The target is a thioredoxin-like fold domain-containing protein from an Oscillospiraceae bacterium.

Target sequence: MKKLKVFILKNCPYCIRAIAYINELVKENSAYADIEVEYIDERKDSAIADKYDYFYVPSFYIEEKKVFEGAIDKDGVRKILDKFI

Starting antibody Fv, numbered sequentially along each chain: VH: EVQLVESGGGLVQPGGSLRLSCAASGFTSSRYLDHWVRQAPGKGLEWVASITSTDGFTYYADSVKGRFTISADTSKNTAYLQMNSLRAEDTAVYYCARTDTTRLRAINLYLSYWGQGTLVTVSS VL: DIQMTQSPSSLSASVGDRVTITCRASQDIDDSLAWYQQKPGKAPKLLIYSADKLHSGVPSRFSGSRSGTDFTLTISSLQPEDFATYYCQQYVHYGTALTFGQGTKVEIK

Computed backbone of the complex, before any changes:
């Protein structure tokens, strides 16, 4: 089963917005409800994060492939979630 | 050794355009960011734009969004800054700089290498 | 945007003096802070990265430290070649903006 990995950093405004968009979209569309989302704090879980190739947070991965990194709007998050359906 | 060389500066009228180039040589890493940083006469440093070597993602300061475009040709090891709709406040020395990294996660985004700069003057 | 407030904007000092320059970040940037030296007519040169790590070839009289969101560059014994302008820069990798402090000019007394 595919899951969405999102690398984040504490107090990152773009990460906070991305998490909020994910939560909103899951509430708005039941097709997204079964998507497993794993948030990895790159400072807290640095040993895990160091295995991934990215420059900016938030950074989005599906099946170990980066699909997006950096500031993202709600439509951009919707496009990522659509990859699961 | 490693070197960054800017070119393309000059005198231009307000509303005009210029394209700056940053030629890199001596670098061996394929993972880096190229940056443009400017300095108005007698003023401090201001970051302008960045581009990633791997995915070509671009980032801009608010003061230049919609007017400036950063790009790169990795086969030529060259980054570009297309500057449109130039204003007097864009007058500055423009430096290119590079963040070069061997780590997979690039958390050290400081500017290790700098060119010597190219002057852009926007004046009637 | 993360604002970097650098102080003082200028200072006068004599050779041999201990010089301290401060930067404060408007929010937590961890240790993602660099210090640069710039001499007139020259490109900036990296001195310190990760708040307290000396870049290769930089003399040991330079040091950096962090306390929360306050960052300090110290020159333990000022030399003639240290009269320059110093900039701090945050590079925390969210929000994409790389912001500099406004600079501190170190002048001969």

All structures and binding outcomes here were computed, and none was measured.

## Round 1: positions 106 and 97

The first changes were VH A106N/VL A97M. VH Ala106, in CDR-H3, had a backbone hydrogen bond with target Tyr54 and packed on Phe55, while VL Ala97 had no steady contact. In silico, the pair raised affinity greatly and became the baseline.

VH Asn106 kept alanine's contacts and VL Met97 added none, so neither explained the gain directly. Elsewhere, VH Asp55 and Phe57 gained packing on target Lys66, and VH Arg103 lost its salt bridge to target Asp50.

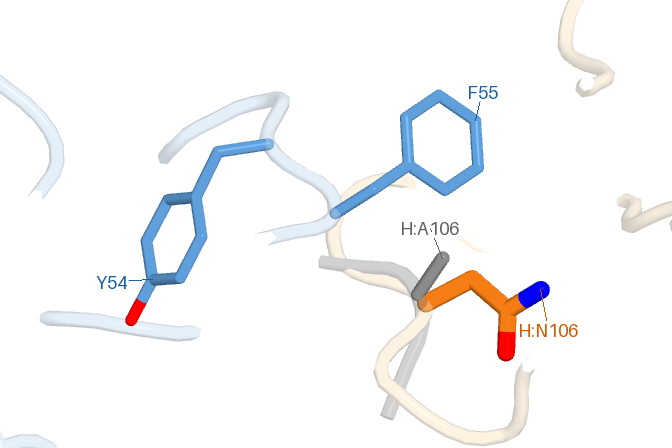
VH A106N is shown beside target Tyr54 and Phe55, with the old side chain gray, the new one orange and the target's residues blue. These views use one predicted model apiece and draw its polar contacts as dashes; the text follows the consensus of the predictions, so the two can differ.

## Round 2: positions 31 and 55

Next came VH R31E/D55W. VH Arg31 rested on target Asp53, and VH Asp55 formed a salt bridge with target Lys66, close to Glu69. The variant was expected to fall short of the baseline in binding.

VH Glu31 put a negative charge beside target Asp53, and VH Trp55 packed on Lys66 without the salt bridge. Both plausibly worsened the electrostatics.

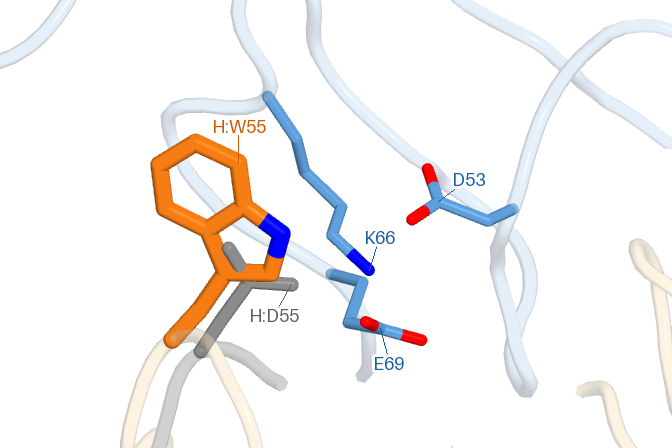
VH D55W is shown with target Asp53, Lys66 and Glu69.

## Round 3: positions 31 and 105

VH R31L/R105I replaced two arginines. VH Arg31 lay against target Asp53, while VH Arg105 made salt bridges with target Glu42 and Asp50 and packed on Ala49 and Tyr54. All told, the variant was predicted to bind much more weakly.

No reliable complex emerged. Removing two positive charges from an acidic surface was the likely cause.

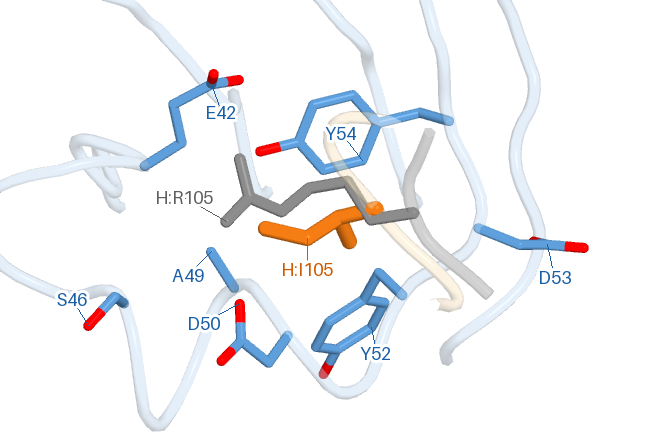
VH R105I is shown with target residues including Glu42, Asp50 and Tyr54.

## Round 4: positions 32, 104 and 106

In VH Y32A/L104I/N106A, the outgoing Tyr32 grazed target Phe55, Leu104 packed on target Lys51 and Asp53, and Asn106 contacted target Tyr54 and Phe55. Relative to the baseline, the trio seemed in the model to disfavor complex formation strongly.

VH Ala32 lost touch, VH Ile104 shifted to target Tyr52 and Asp53, and VH Ala106 lacked the backbone bond to Tyr54. Alanine had made that bond originally, which suggested the loop had moved.

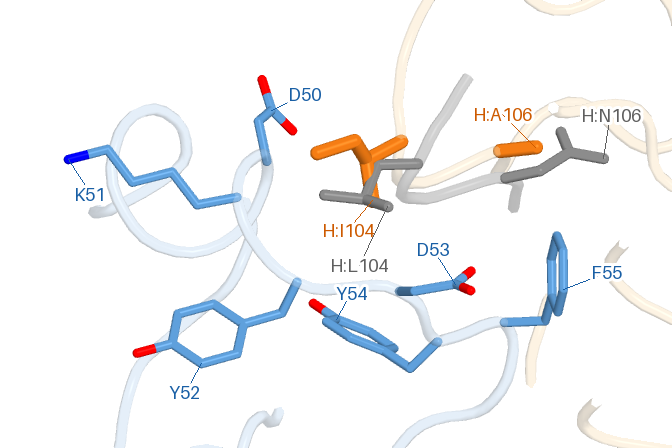
VH L104I/N106A is shown along target Asp50 through Phe55.

## Round 5: positions 106 and 94

This round tried VH N106M/VL Y94W. VH Asn106 sat against target Tyr54 and Phe55, and VL Tyr94, in CDR-L3, against target Cys12 and Pro13. Predicted binding was severely impaired.

The complex could not be placed with confidence. Tryptophan may have been too bulky, though methionine could also have contributed.

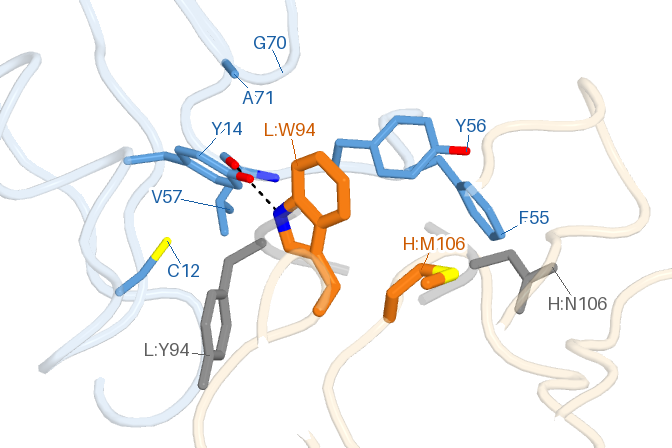
VH N106M/VL Y94W is shown with target residues including Cys12, Tyr14 and Phe55.

## Round 6: positions 32 and 59

VH Y32S/Y59V exchanged two tyrosines. VH Tyr32 brushed target Phe55, while VH Tyr59 packed on target Tyr56 and Glu69 and hydrogen-bonded to the Glu69 backbone. In silico, affinity fell sharply.

There was no dependable structure to inspect. Valine probably could not span tyrosine's contacts, and VH Tyr32 may have supported the neighboring loops.

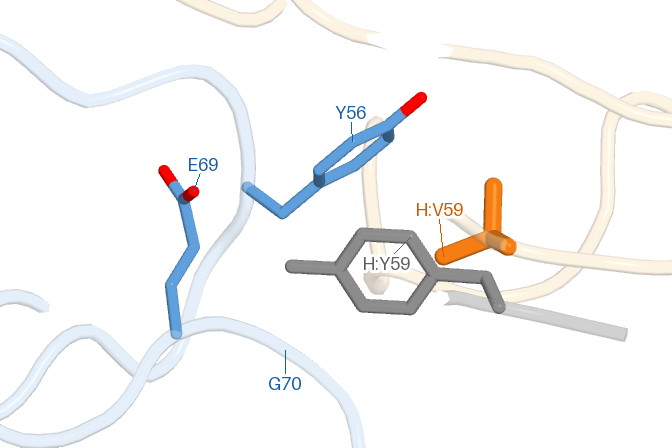
VH Y59V is shown with target Tyr56, Glu69 and Gly70.

## Round 7: positions 31, 106 and 27

The changes were VH R31N/N106M/VL Q27Y. VH Arg31 touched target Asp53, VH Asn106 met target Tyr54 and Phe55, and VL Gln27 skimmed target Pro13. The variant was expected to bind less well than the baseline.

VH Asn31 made no lasting contact, and VH Met106 kept only the backbone bond. VL Tyr27 packed on target Pro13 and bonded to the Asn11 backbone, apparently too little to compensate. Since methionine allowed a complex here, suspicion for round 5 shifted toward tryptophan.

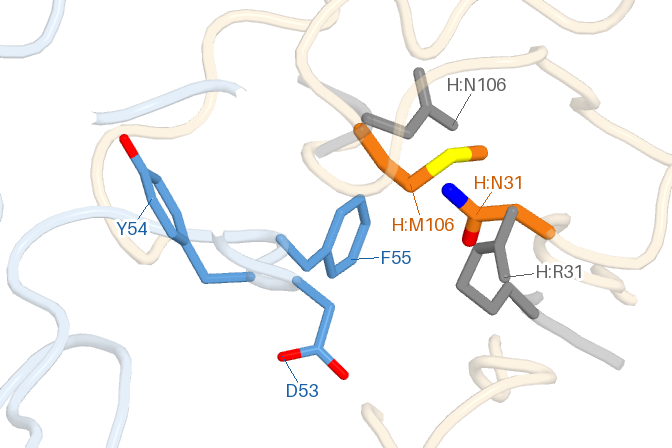
VH R31N/N106M is shown with target Asp53, Tyr54 and Phe55.

## Round 8: positions 101 and 96

VH T101S/VL T96G shortened two threonines. VH Thr101 had no steady contact, and VL Thr96 packed on target Gly70. Overall, the variant was predicted to bind more strongly, and it became the baseline.

VH Ser101 stayed off the target and VL Gly96 only grazed Tyr56, but neighboring VL Gly95 gained backbone hydrogen bonds with target Val57 and Ala71. Glycine's flexibility may have let CDR-L3 settle closer.

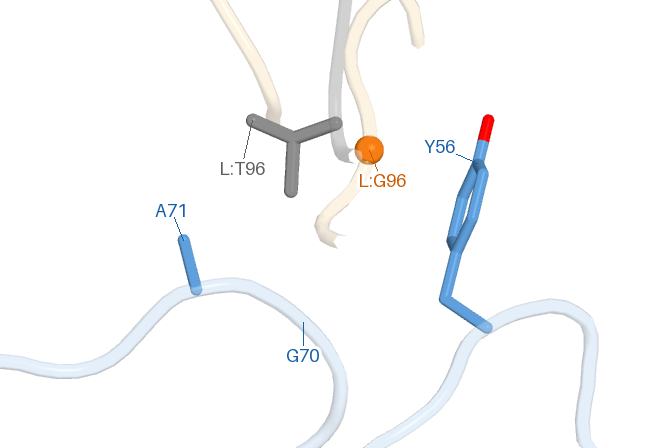
VL T96G is shown with target Tyr56, Gly70 and Ala71.

## Round 9: positions 59, 105 and 30

VH Y59F/R105Y/VL D30I followed. VH Tyr59 contacted target Tyr56 and Glu69, VH Arg105 bridged target Glu42 and Asp50, and VL Asp30 lightly touched target Arg43. In the model, these changes disfavored complex formation relative to the baseline.

VH Phe59 kept the packing but, lacking a hydroxyl, lost the bond to the Glu69 backbone. VH Tyr105 only brushed the two acids, and VL Ile30 remained marginal. The missing polar interactions probably accounted for the decline.

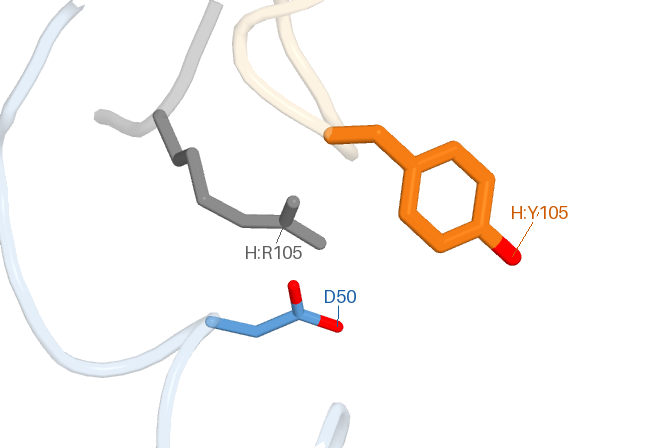
VH R105Y is shown near target Asp50, with the old binder laid onto the new pose.

## Round 10: positions 100 and 98

VH D100E/VL L98Y altered two CDR3 residues, neither in steady contact with the target. Predicted binding improved, and the pair joined the baseline.

VH Glu100 still made no contact, but VL Tyr98 packed on target Tyr56 and hydrogen-bonded to it. A ring bearing a hydroxyl suits another tyrosine, making this the likelier contributor.

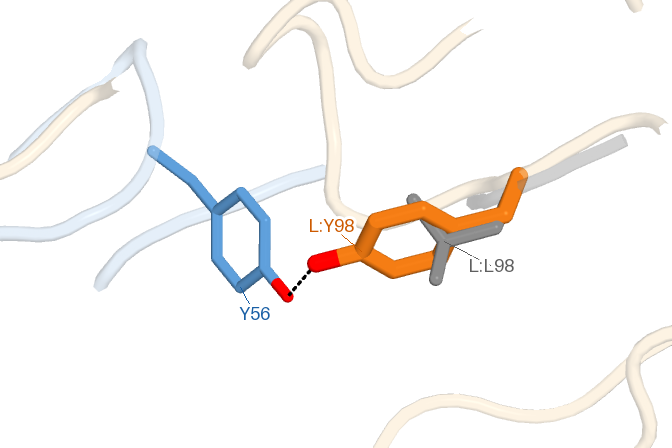
VL L98Y is shown with target Tyr56.

## Round 11: positions 27 and 93

Next was VL Q27S/H93Y. VL Gln27 grazed target Pro13. VL His93 hydrogen-bonded to target Glu42, packed on Glu42, Tyr56 and Val57, and paired with the Val57 backbone. In silico, the changes lowered affinity.

VL Ser27 lost contact. VL Tyr93 kept the packing and backbone bond and reached target Leu9, but lost the Glu42 hydrogen bond, which may have mattered more.

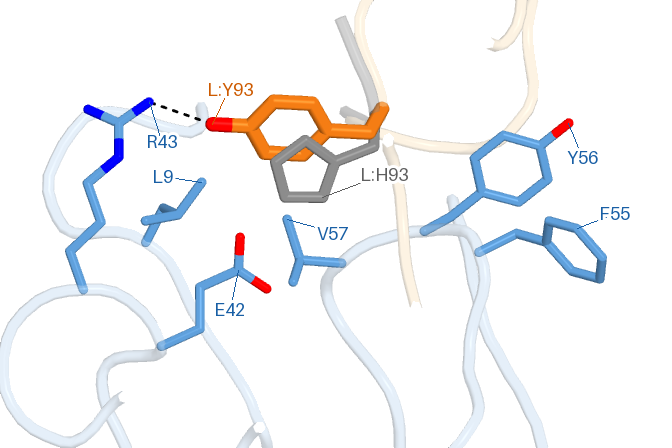
VL H93Y is shown with target residues including Leu9, Glu42 and Val57.

## Round 12: positions 109 and 93

In VH L109F/VL H93L, the original VH Leu109 packed on target Phe55 and Tyr56, and VL His93 engaged target Glu42, Tyr56 and Val57. The variant was expected to fall far short of the baseline in binding.

VH Phe109 kept the same partners. VL Leu93 retained the backbone bond but packed only on target Leu9, again leaving Glu42 without that hydrogen bond. CDR-H3 also lost backbone bonds to target Tyr52 and Tyr54, perhaps deepening the loss.

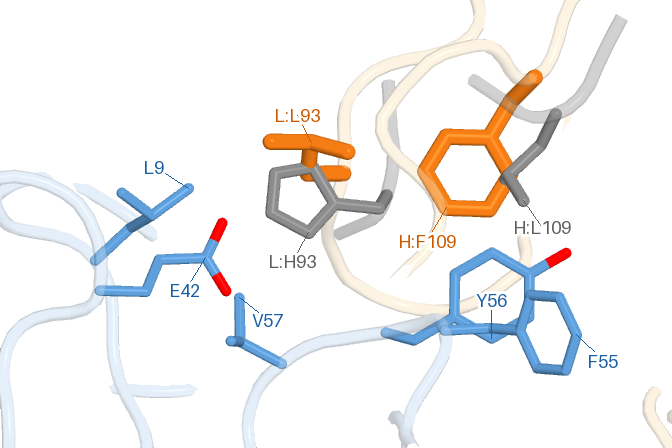
VH L109F/VL H93L is shown with target Leu9, Glu42, Phe55, Tyr56 and Val57.

## Round 13: positions 55 and 98

VH D55V/VL Y98R replaced the aspartate paired with target Lys66 and the tyrosine lying against target Tyr56. Taken together, the changes were predicted to weaken binding greatly.

VH Val55 had no stable contact, and VL Arg98 hydrogen-bonded to target Tyr56 without packing on it. Losing both a salt bridge and aromatic packing was the probable cost.

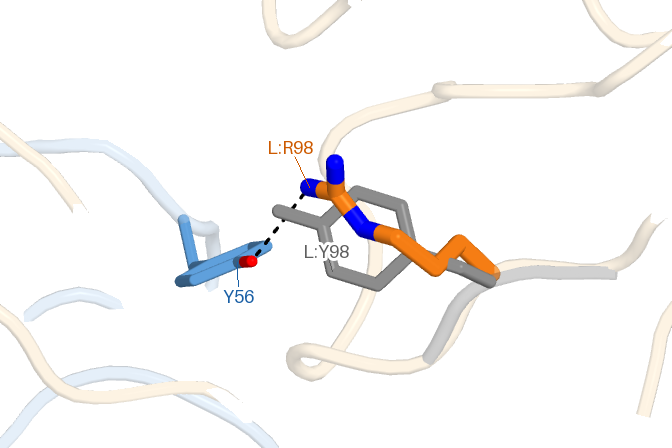
VL Y98R is shown with target Tyr56.

## Round 14: positions 105 and 94

The changes were VH R105K/VL Y94P. VH Arg105 bridged target Glu42 and Asp50, and VL Tyr94 covered target Leu9, Cys12, Pro13 and Tyr14. In the model, the pair strongly disfavored complex formation relative to the baseline.

VH Lys105 kept the charge but made neither salt bridge, suggesting that arginine's broad guanidinium group mattered. VL Pro94 touched only target Tyr56, and VL His93 lost Glu42, so lysine could not be blamed alone.

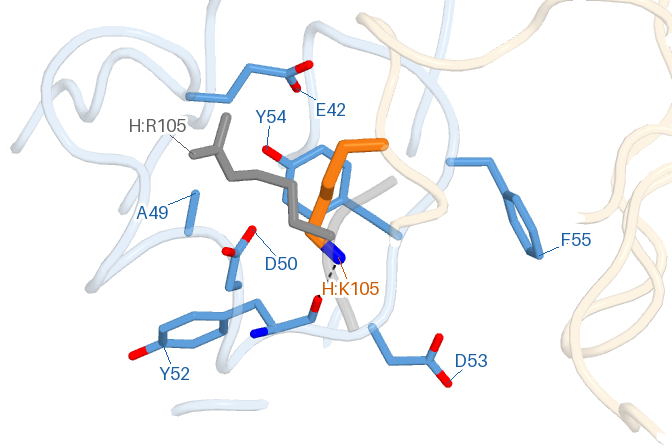
VH R105K is shown with target residues including Glu42, Asp50 and Tyr54, with the old binder laid onto the new pose.

## Round 15: positions 104, 111 and 55

In VH L104P/L111F/VL H55Q, only VH Leu104 had steady contacts, with target Lys51 and Asp53. Predicted binding improved, and all three changes were kept.

VH Pro104 packed on target Asp53 alone, and the other two stayed off the target. VH Arg105 traded its backbone bond with target Tyr52 for a bond to the Ala49 backbone, while VH Asn106 lost its contacts. Proline may have stiffened CDR-H3 usefully, but the contacts gave no clear explanation.

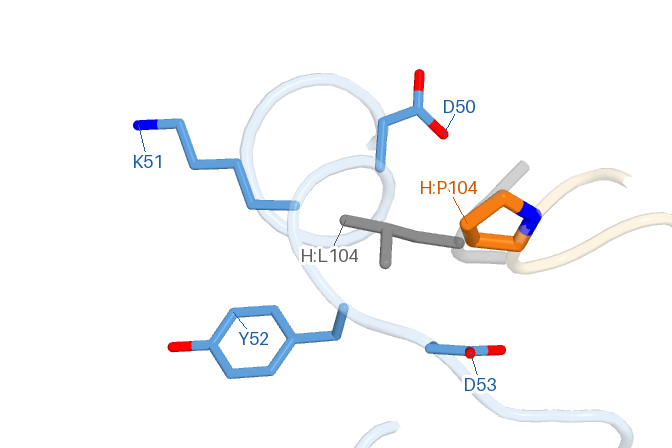
VH L104P is shown with target Asp50, Lys51, Tyr52 and Asp53.

## What the target wants

The best design carried VH D100E/T101S/L104P/A106N/L111F and VL H55Q/T96G/A97M/L98Y. It had a confidently modelled interface and far stronger predicted binding than the start.

Final sequence: VH: EVQLVESGGGLVQPGGSLRLSCAASGFTSSRYLDHWVRQAPGKGLEWVASITSTDGFTYYADSVKGRFTISADTSKNTAYLQMNSLRAEDTAVYYCARTESTRPRNINLYFSYWGQGTLVTVSS VL: DIQMTQSPSSLSASVGDRVTITCRASQDIDDSLAWYQQKPGKAPKLLIYSADKLQSGVPSRFSGSRSGTDFTLTISSLQPEDFATYYCQQYVHYGGMYTFGQGTKVEIK

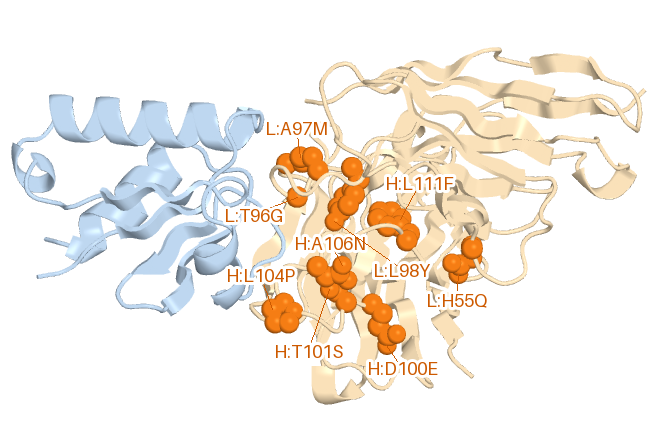
The final complex is shown with the target pale blue, the binder pale orange and the side chains that differ from the start as orange spheres.

Because changes always came in groups, individual preferences are inferences. The predictions favor complementary charges: arginine at VH 105 for target Glu42 and Asp50, arginine at VH 31 for Asp53, and aspartate at VH 55 for Lys66. They also favor histidine at VL 93, hydrogen-bonded to target Glu42.

Around target Phe55 and Tyr56, they favor leucines at VH 33 and 109 and tyrosines at VH 59 and VL 98. VH Phe57 covers the target strand from Lys66 to Glu69, and VL Tyr94 covers Cys12 through Tyr14. Glycine at VL 96 appears to help VL Gly95 bond to the backbone of target Val57 and Ala71.

The predictions argue against putting an acid beside target Asp53, shrinking VH Tyr32, replacing VL Tyr94, or giving up salt bridges and hydrogen bonds for hydrophobic bulk.